Substitutions in a nanobody designed against an SRPBCC family protein

The target was a bacterial SRPBCC family protein.

Target sequence: MKVFSKIDINKSVNEIINLIKSPNNLEKFHPFCKTNTIDVWNEYNKIDYVNYYSGKSYKRQFTNINANGYTLDIYEDRKLATITWTVTSINNKSFIEITADLNMPYSLKIINLIIFHVYVKHVMKNYLNAVTKGLKMYMETKEIIHEDQFGKHIWYSAY

Starting nanobody, numbered sequentially along the chain: QVQLVESGGGSVQAGGSLRLSCAASGVTSSILMEGWFRQAPGKQREFVAAIFVRPGNIYYADSVKGRFTITRDNAKNTMYLQMDSLKPEDTAVYYCNAFILLALDDFADYWGQGTQVTVSS

Computed backbone of the complex, before any changes:
Amino acid sequence: MKVFSKIDINKSVNEIINLIKSPNNLEKFHPFCKTNTIDVWNEYNKIDYVNYYSGKSYKRQFTNINANGYTLDIYEDRKLATITWTVTSINNKSFIEITADLNMPYSLKIINLIIFHVYVKHVMKNYLNAVTKGLKMYMETKEIIHEDQFGKHIWYSAY
Amino acid sequence: QVQLVESGGGSVQAGGSLRLSCAASGVTSSILMEGWFRQAPGKQREFVAAIFVRPGNIYYADSVKGRFTITRDNAKNTMYLQMDSLKPEDTAVYYCNAFILLALDDFADYWGQGTQVTVSS
Repeated sequence: MKVFSKIDINKSVNEIINLIKSPNNLEKFHPFCKTNTIDVWNEYNKIDYVNYYSGKSYKRQFTNINANGYTLDIYEDRKLATITWTVTSINNKSFIEITADLNMPYSLKIINLIIFHVYVKHVMKNYLNAVTKGLKMYMETKEIIHEDQFGKHIWYSAY
Repeated sequence: QVQLVESGGGSVQAGGSLRLSCAASGVTSSILMEGWFRQAPGKQREFVAAIFVRPGNIYYADSVKGRFTITRDNAKNTMYLQMDSLKPEDTAVYYCNAFILLALDDFADYWGQGTQVTVSS
């Protein structure tokens, strides 16, 4: 069950790639990330944490790093999602796309489909849109994105 | 924590009607979806109907579509199941359920005690 956000950024593909592959990078632009802490960061294995203002903490296990971005798995007590960050160039404009493939936790598949299409898809779309907007704004202005700069999120903000 | 209490079960002849109620109490503001499930003797619990608290979307199992109607009174925190054109196959214990989803890693479901529905041929 997939949801995505895509936005143009007035920076080169290489500048975007260099930022999103840097350690601790979420702290600069992610409006719901309080800290982005490193567990393992070497050539063969990258693991970090997104620590939200809500107090939630998700482990990020990188699984595929390539010239155009990366794929990672999100964990808490189980795998919550697979996330893909992809940087492209079309007509000399750079784009970032973030796709989340969600692992819905419900016992019945039909209930998972209903809850996803009615509720979870929209909540996650709002989340991803805030992240891509944060990345664009940080890269184009160099001003660090603050807590909830584009509004609160029902799952990841402090209340 | 949410507490759910069903009522309105009983015995009717085939073709008859019953109305079930599920009153919710406790911390109910986080409820995303409420539903009815049923369990016949020797069978697994099966989905019957669901309603989202907001915006009010409604879903039915194929076996009850057109015969059962789910509604919710938001002021009373009470869900209803109007069961019309009842068949012997509808005989089961009916459970109400409430789902809370605070994040993909933070969810809970709550169940009532169940109410017996018996449909005689």

All structures were computed rather than measured, and each effect reflects how a structure prediction model scored the interface.

Step 1. The starting design received p.Phe52Leu, p.Leu101Tyr and p.Asp105Gly, and predicted binding was essentially unchanged. In CDR2, Leu52 retained target Val118 but lost Ile114 and Ile115. In CDR3, Gly105 gave up a salt bridge to target Lys56 and a hydrogen bond to Tyr58, while escaping the like charge of Glu76. Tyr101 added packing against target Pro105 and Val120 and a backbone hydrogen bond to Tyr119. Gains and losses may have cancelled, and the starting design was kept.

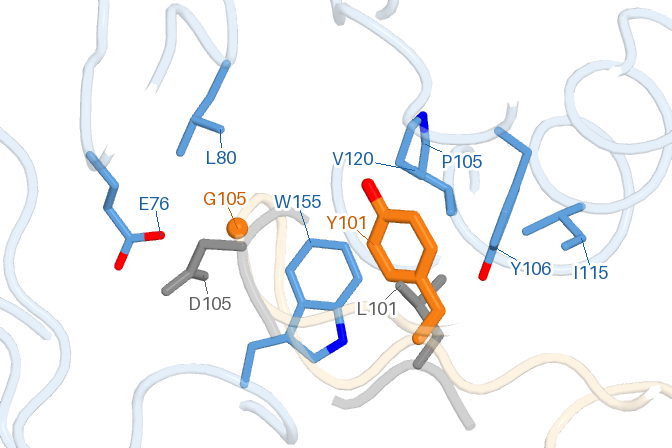
The p.Leu101Tyr and p.Asp105Gly sites, with old side chains gray, new ones orange and target residues, including Glu76, Pro105 and Trp155, blue. Throughout, dashed lines are the polar contacts of just the one model drawn; a bond that most other predictions lack is treated as absent in the text.

Step 2. Combining p.Leu32Phe, p.Ala103Phe and p.Asp105Ile greatly reduced predicted binding. No reliable pose emerged. Leu32 in CDR1 had rested on target Tyr119, and Ala103 against Lys56 and Trp155. The rings may have been too bulky, and isoleucine could not reproduce the polar bonds of Asp105. The variant was discarded.

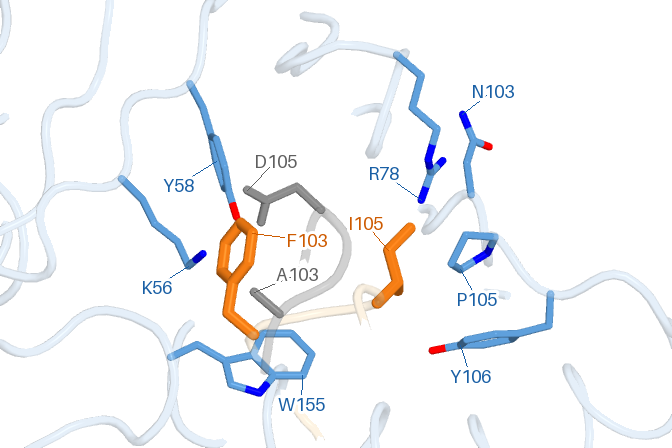
The p.Asp105Ile and p.Ala103Phe sites laid onto the earlier pose, near target Lys56, Tyr58 and Trp155.

Step 3. A variant carrying p.Leu32Pro, p.Ala103Phe and p.Leu104Phe was far inferior by the score and was dropped. Its placement was uncertain. Leu104 had packed against target Leu102 and Trp155, with a backbone hydrogen bond to Arg78. Adjacent phenylalanines might have crowded this site, or proline might have distorted CDR1.

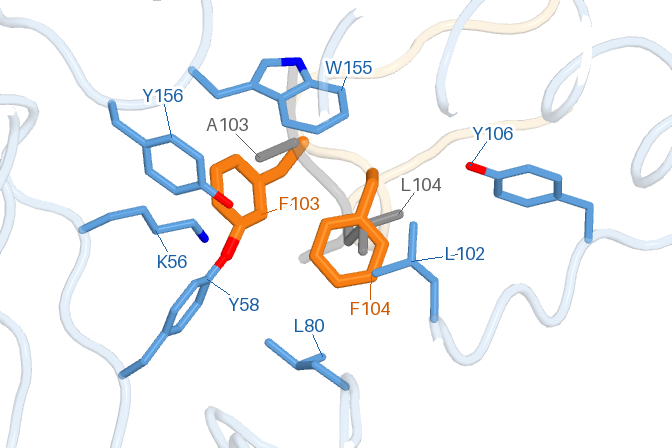
The p.Leu104Phe and p.Ala103Phe sites with target Lys56, Leu102 and Trp155.

Step 4. Together, p.Met33Glu, p.Tyr59Pro and p.Ala103Gly were predicted to be very harmful. The variant could not be positioned with confidence and was set aside. Met33 had touched target Ile115, and Tyr59 had covered Ile114 and Val118. A charge beside this hydrophobic helix, or proline in a nanobody strand, could have been responsible.

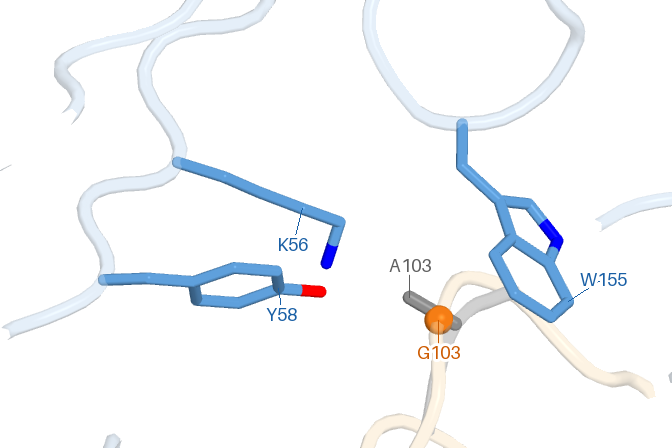
The p.Ala103Gly site with target Lys56, Tyr58 and Trp155.

Step 5. With p.Ile100Asp, p.Leu101Met and p.Leu102Arg in CDR3, predicted binding was greatly improved. Met101 kept target Trp155 and exchanged Tyr119 for Pro105, Tyr106 and Val120, suggesting that a flexible hydrophobic chain suited this recess. Asp100 formed a backbone hydrogen bond to target Tyr106, although isoleucine had also done so in step 1. Arg102 preserved a backbone bond to target Trp155. Credit could not be divided among the three, and all entered the best design so far.

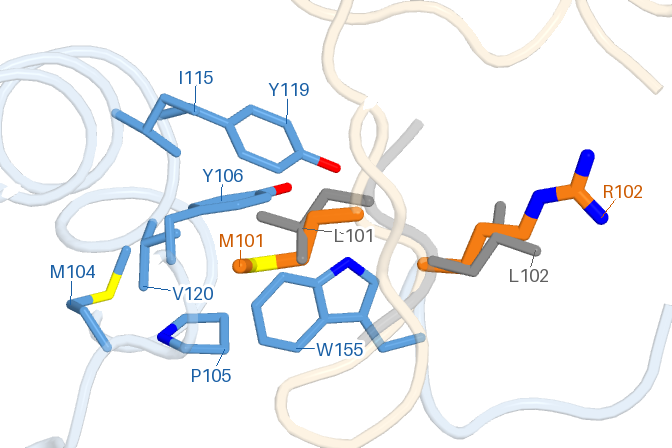
The p.Leu101Met and p.Leu102Arg sites with target Pro105, Tyr106, Val120 and Trp155.

Step 6. The substitutions p.Tyr59Val, p.Phe99Glu and p.Ala103Gly were jointly expected to help and were carried forward. Glu99 packed against target Tyr106, Ile111 and Ile115, as phenylalanine had, while the smaller Val59 and Gly103 only grazed their former partners. Nanobody Asn57 reached target Val118, and the backbone bond of Arg102 moved from target Trp155 to Lys56. These contacts did not clearly explain the gain, but Gly103 now seemed an unlikely sole cause of the loss in step 4.

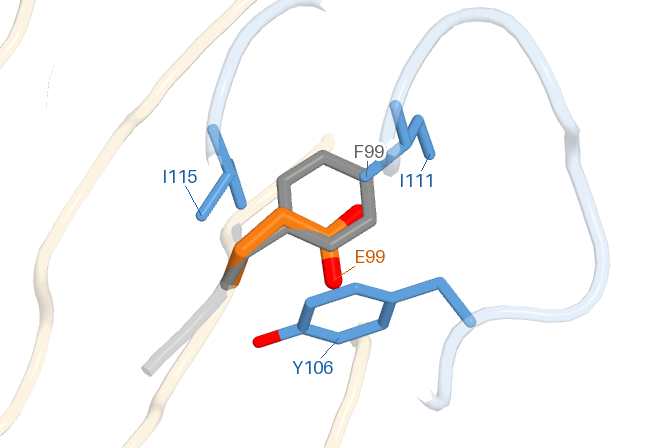
The p.Phe99Glu site with target Tyr106, Ile111 and Ile115.

Step 7. Introducing p.Phe52Leu, p.Asn57Trp and p.Phe107Tyr sharply reduced predicted binding. No dependable pose was obtained, and none was retained. Phe52 had spanned target Ile114, Ile115 and Val118, and Phe107 had lain against Pro105 and Tyr106. Since Leu52 had been tolerated in step 1, the bulk of Trp57 beside target Val118 was a plausible cause.

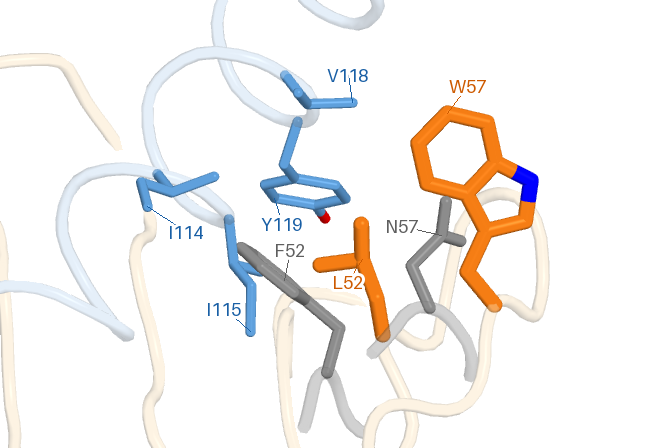
The p.Phe52Leu and p.Asn57Trp sites with target Ile114, Ile115 and Val118.

Step 8. The set p.Leu32Asn, p.Glu99Pro and p.Gly103Ala was predicted to be harmless but no advance, and was not adopted. Asn32 kept target Tyr119 but lost Ile115, while Ala103 packed against Lys56, Trp155 and Tyr156. Nanobody Met101 and Arg102 lost some contacts. Pro99 touched the same target residues as glutamate and phenylalanine had, suggesting that this position needed neither a charge nor an aromatic ring.

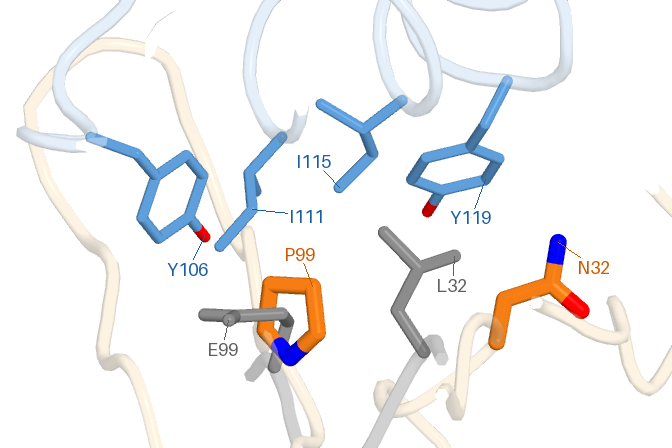
The p.Glu99Pro and p.Leu32Asn sites with target Tyr106, Ile111, Ile115 and Tyr119.

Step 9. The combination of p.Met33Trp, p.Leu104Ile, p.Phe107Tyr and p.Ala108Tyr was expected to hurt severely and was rejected. The pose shifted, and Trp33 met target Lys109 and Ile111 instead of Ile115. Ile104 lost the backbone bond to target Arg78, Tyr107 left Pro105, and Tyr108 found no stable partner. Framework Phe37 and Phe47 both lost target Ile110. The large indole at position 33 may have displaced the nanobody along the helix.

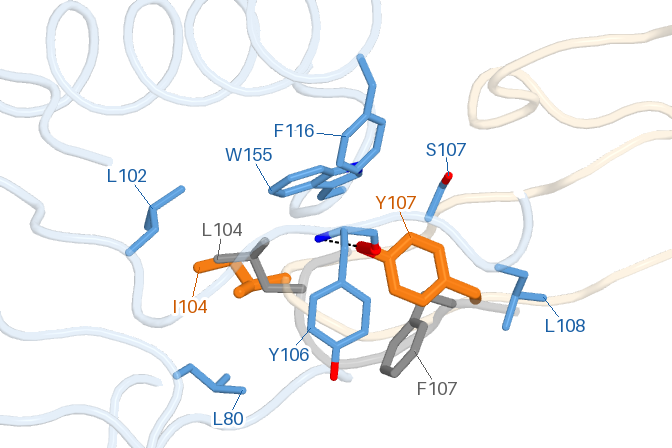
The p.Leu104Ile and p.Phe107Tyr sites with target Leu80, Leu102, Tyr106 and Leu108.

Step 10. After p.Val59Tyr, p.Phe107Tyr and p.Asp109Glu, predicted binding was about the same. Tyr59 restored packing on target Ile114 and Val118, although nanobody Asn57 lost Val118. Tyr107 matched the contacts of phenylalanine, and the longer Glu109 kept target Tyr106 while adding hydrogen bonds to Ser107. Additional contacts thus did not guarantee a gain, and the design from step 6 remained the best so far.

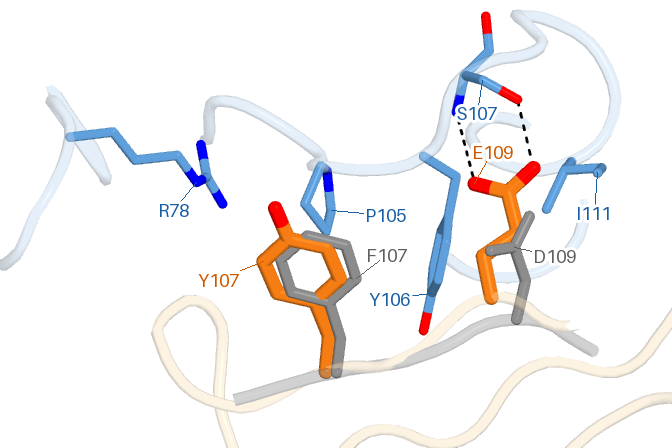
The p.Phe107Tyr and p.Asp109Glu sites with target Pro105, Tyr106 and Ser107.

Step 11. A design with p.Asn57Ser, p.Arg102Pro and p.Ala108Asn was inferior by the score and was not kept. The shorter Ser57 scarcely reached target Val118, and Asn108, like alanine, only brushed Tyr106. Pro102 lost the backbone bond to target Lys56, and neighbouring Met101 stopped packing on target Tyr106 and Trp155, though it gained a backbone bond to the latter. Proline, which is rigid and lacks an amide hydrogen, may have reshaped the loop.

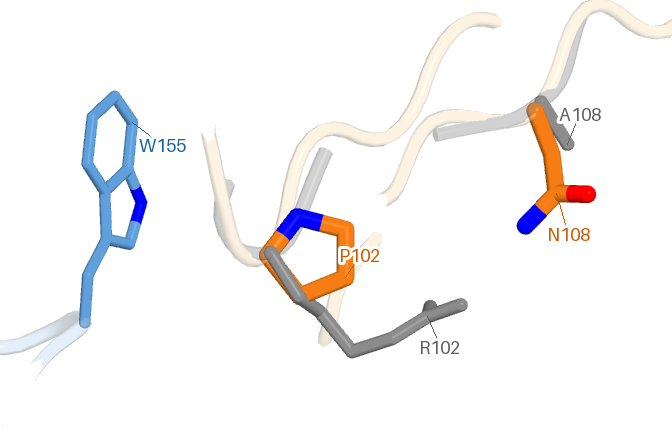
The p.Arg102Pro and p.Ala108Asn sites with target Trp155.

Step 12. Applying p.Phe52Met, p.Asp100Tyr and p.Ala108Leu was predicted to be strongly harmful. In a displaced pose, Met52 retained only Ile115 of its three target partners, Tyr100 lost the backbone bond to Tyr106, and Leu108 made no lasting contact. Nanobody Leu32 and Met33 also left target Ile115. Reduced coverage of the helix or added bulk in CDR3 could have caused the shift, and the variant was abandoned.

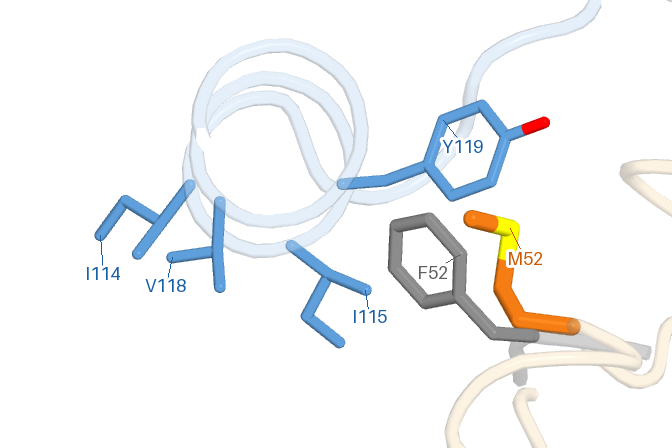
The p.Phe52Met site with target Ile114, Ile115 and Val118.

Step 13. With p.Leu32Arg, p.Val59Pro, p.Leu104Glu and p.Asp105Tyr, predicted binding was greatly reduced. The pose was unresolved, and the variant was discarded. Charges had replaced two leucines that faced hydrophobic target residues, Ile115 and Tyr119 for position 32 and Leu102 and Trp155 for position 104. Burying these charges would probably have been costly, but the proline and the removal of the Asp105 salt bridge were also suspects.

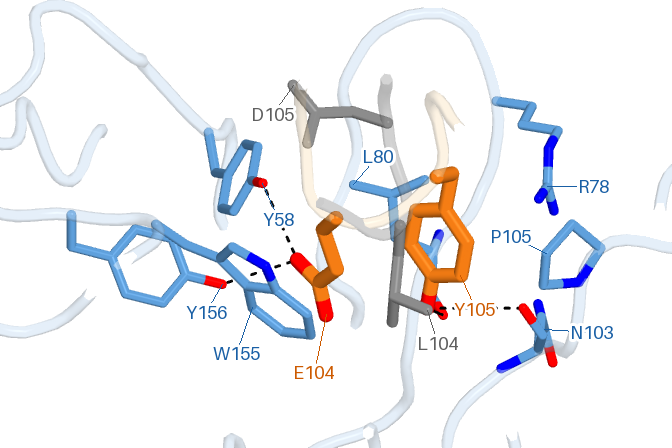
The p.Leu104Glu and p.Asp105Tyr sites with target Tyr58, Arg78, Leu80 and Trp155.

Step 14. The variant bearing p.Arg102His, p.Phe107Tyr, p.Ala108Asn and p.Asp109Glu was superior by the score and became the best design so far. All four positions kept their target partners, including the backbone bond from position 102 to Lys56. Elsewhere, nanobody Met33 and Val59 gained target Ile114, and Leu104 exchanged Trp155 for Leu80. Histidine may have eased repulsion near target Lys56, but it was never tested alone, and the contacts offered no clear explanation.

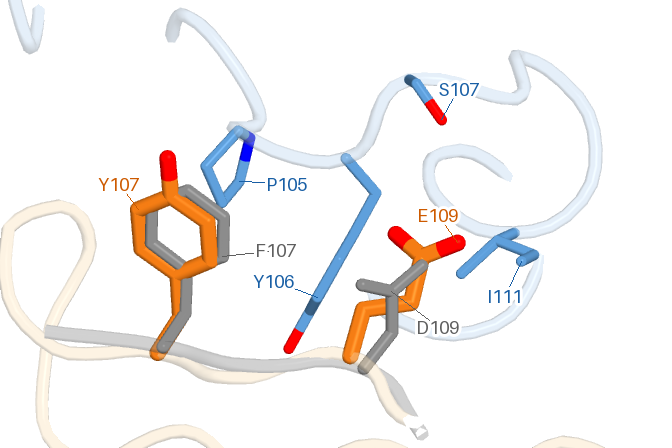
The p.Phe107Tyr and p.Asp109Glu sites with target Pro105, Tyr106, Ser107 and Ile111.

Step 15. The substitutions p.Leu32Gly, p.Gly103Asp and p.Asn108Phe were together expected to hurt greatly and were rejected. Gly32 lost target Ile115 and Tyr119. Asp103 formed a salt bridge to target Lys56 but lay near the like charge of Glu76, while His102 lost its bond to Lys56 and Asp105 its packing there. Phe108 gained a backbone bond to target Tyr106. Lost packing and charge repulsion may have outweighed the new bonds.

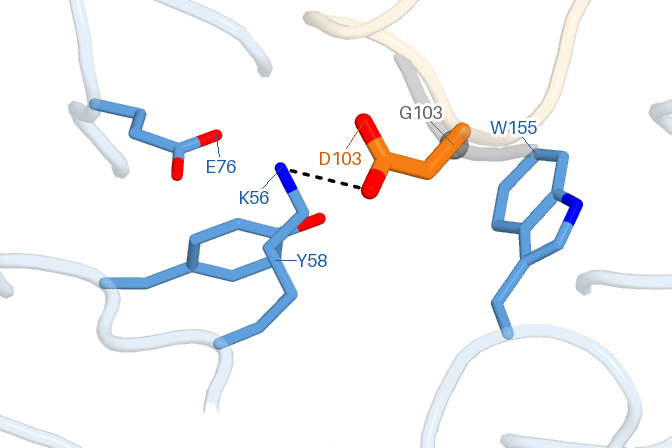
The p.Gly103Asp site with target Lys56, Tyr58, Glu76 and Trp155.

The best design overall was that of step 14, which built on steps 5 and 6. It had a confidently modelled interface and far better predicted binding than the start.

Final sequence: QVQLVESGGGSVQAGGSLRLSCAASGVTSSILMEGWFRQAPGKQREFVAAIFVRPGNIVYADSVKGRFTITRDNAKNTMYLQMDSLKPEDTAVYYCNAEDMHGLDDYNEYWGQGTQVTVSS

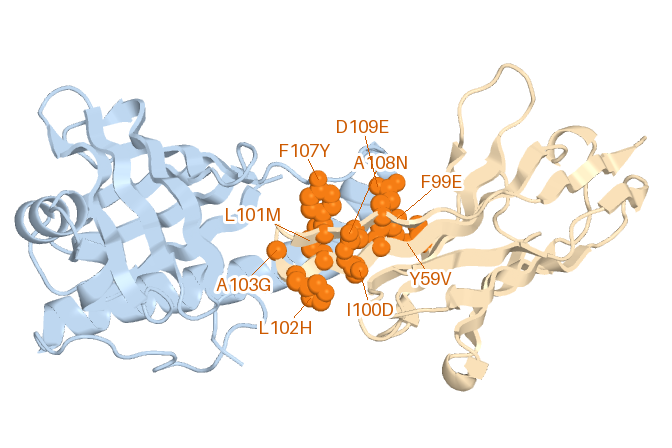
The whole final complex, with the target pale blue, the nanobody pale orange and side chains that differ from the start as orange spheres.

The predictions favored hydrophobic coverage of the target surface from Ile110 to Tyr119, supplied by nanobody Leu32, Met33, Phe37, Phe47 and Phe52. In CDR3 they favored a flexible hydrophobic Met101 between target Pro105, Tyr106, Val120 and Trp155, leucine at 104 against target Leu80 and Leu102, and an aromatic residue at 107 against target Pro105 and Tyr106. Polar anchoring came from backbone bonds at nanobody positions 100, 102 and 104, and from Asp105 and Asp106 pairing with target Lys56, although Asp105 was dispensable in one combination. Position 103 suited glycine or alanine, while position 99 accepted varied side chains.

The predictions disfavored variants with bulky residues at nanobody positions 33, 57, 103 or 108, proline at 32, 59 or 102, charges at 32, 33 or 104, or another acid near target Glu76. Because substitutions were always made in groups, each of these preferences remained an inference.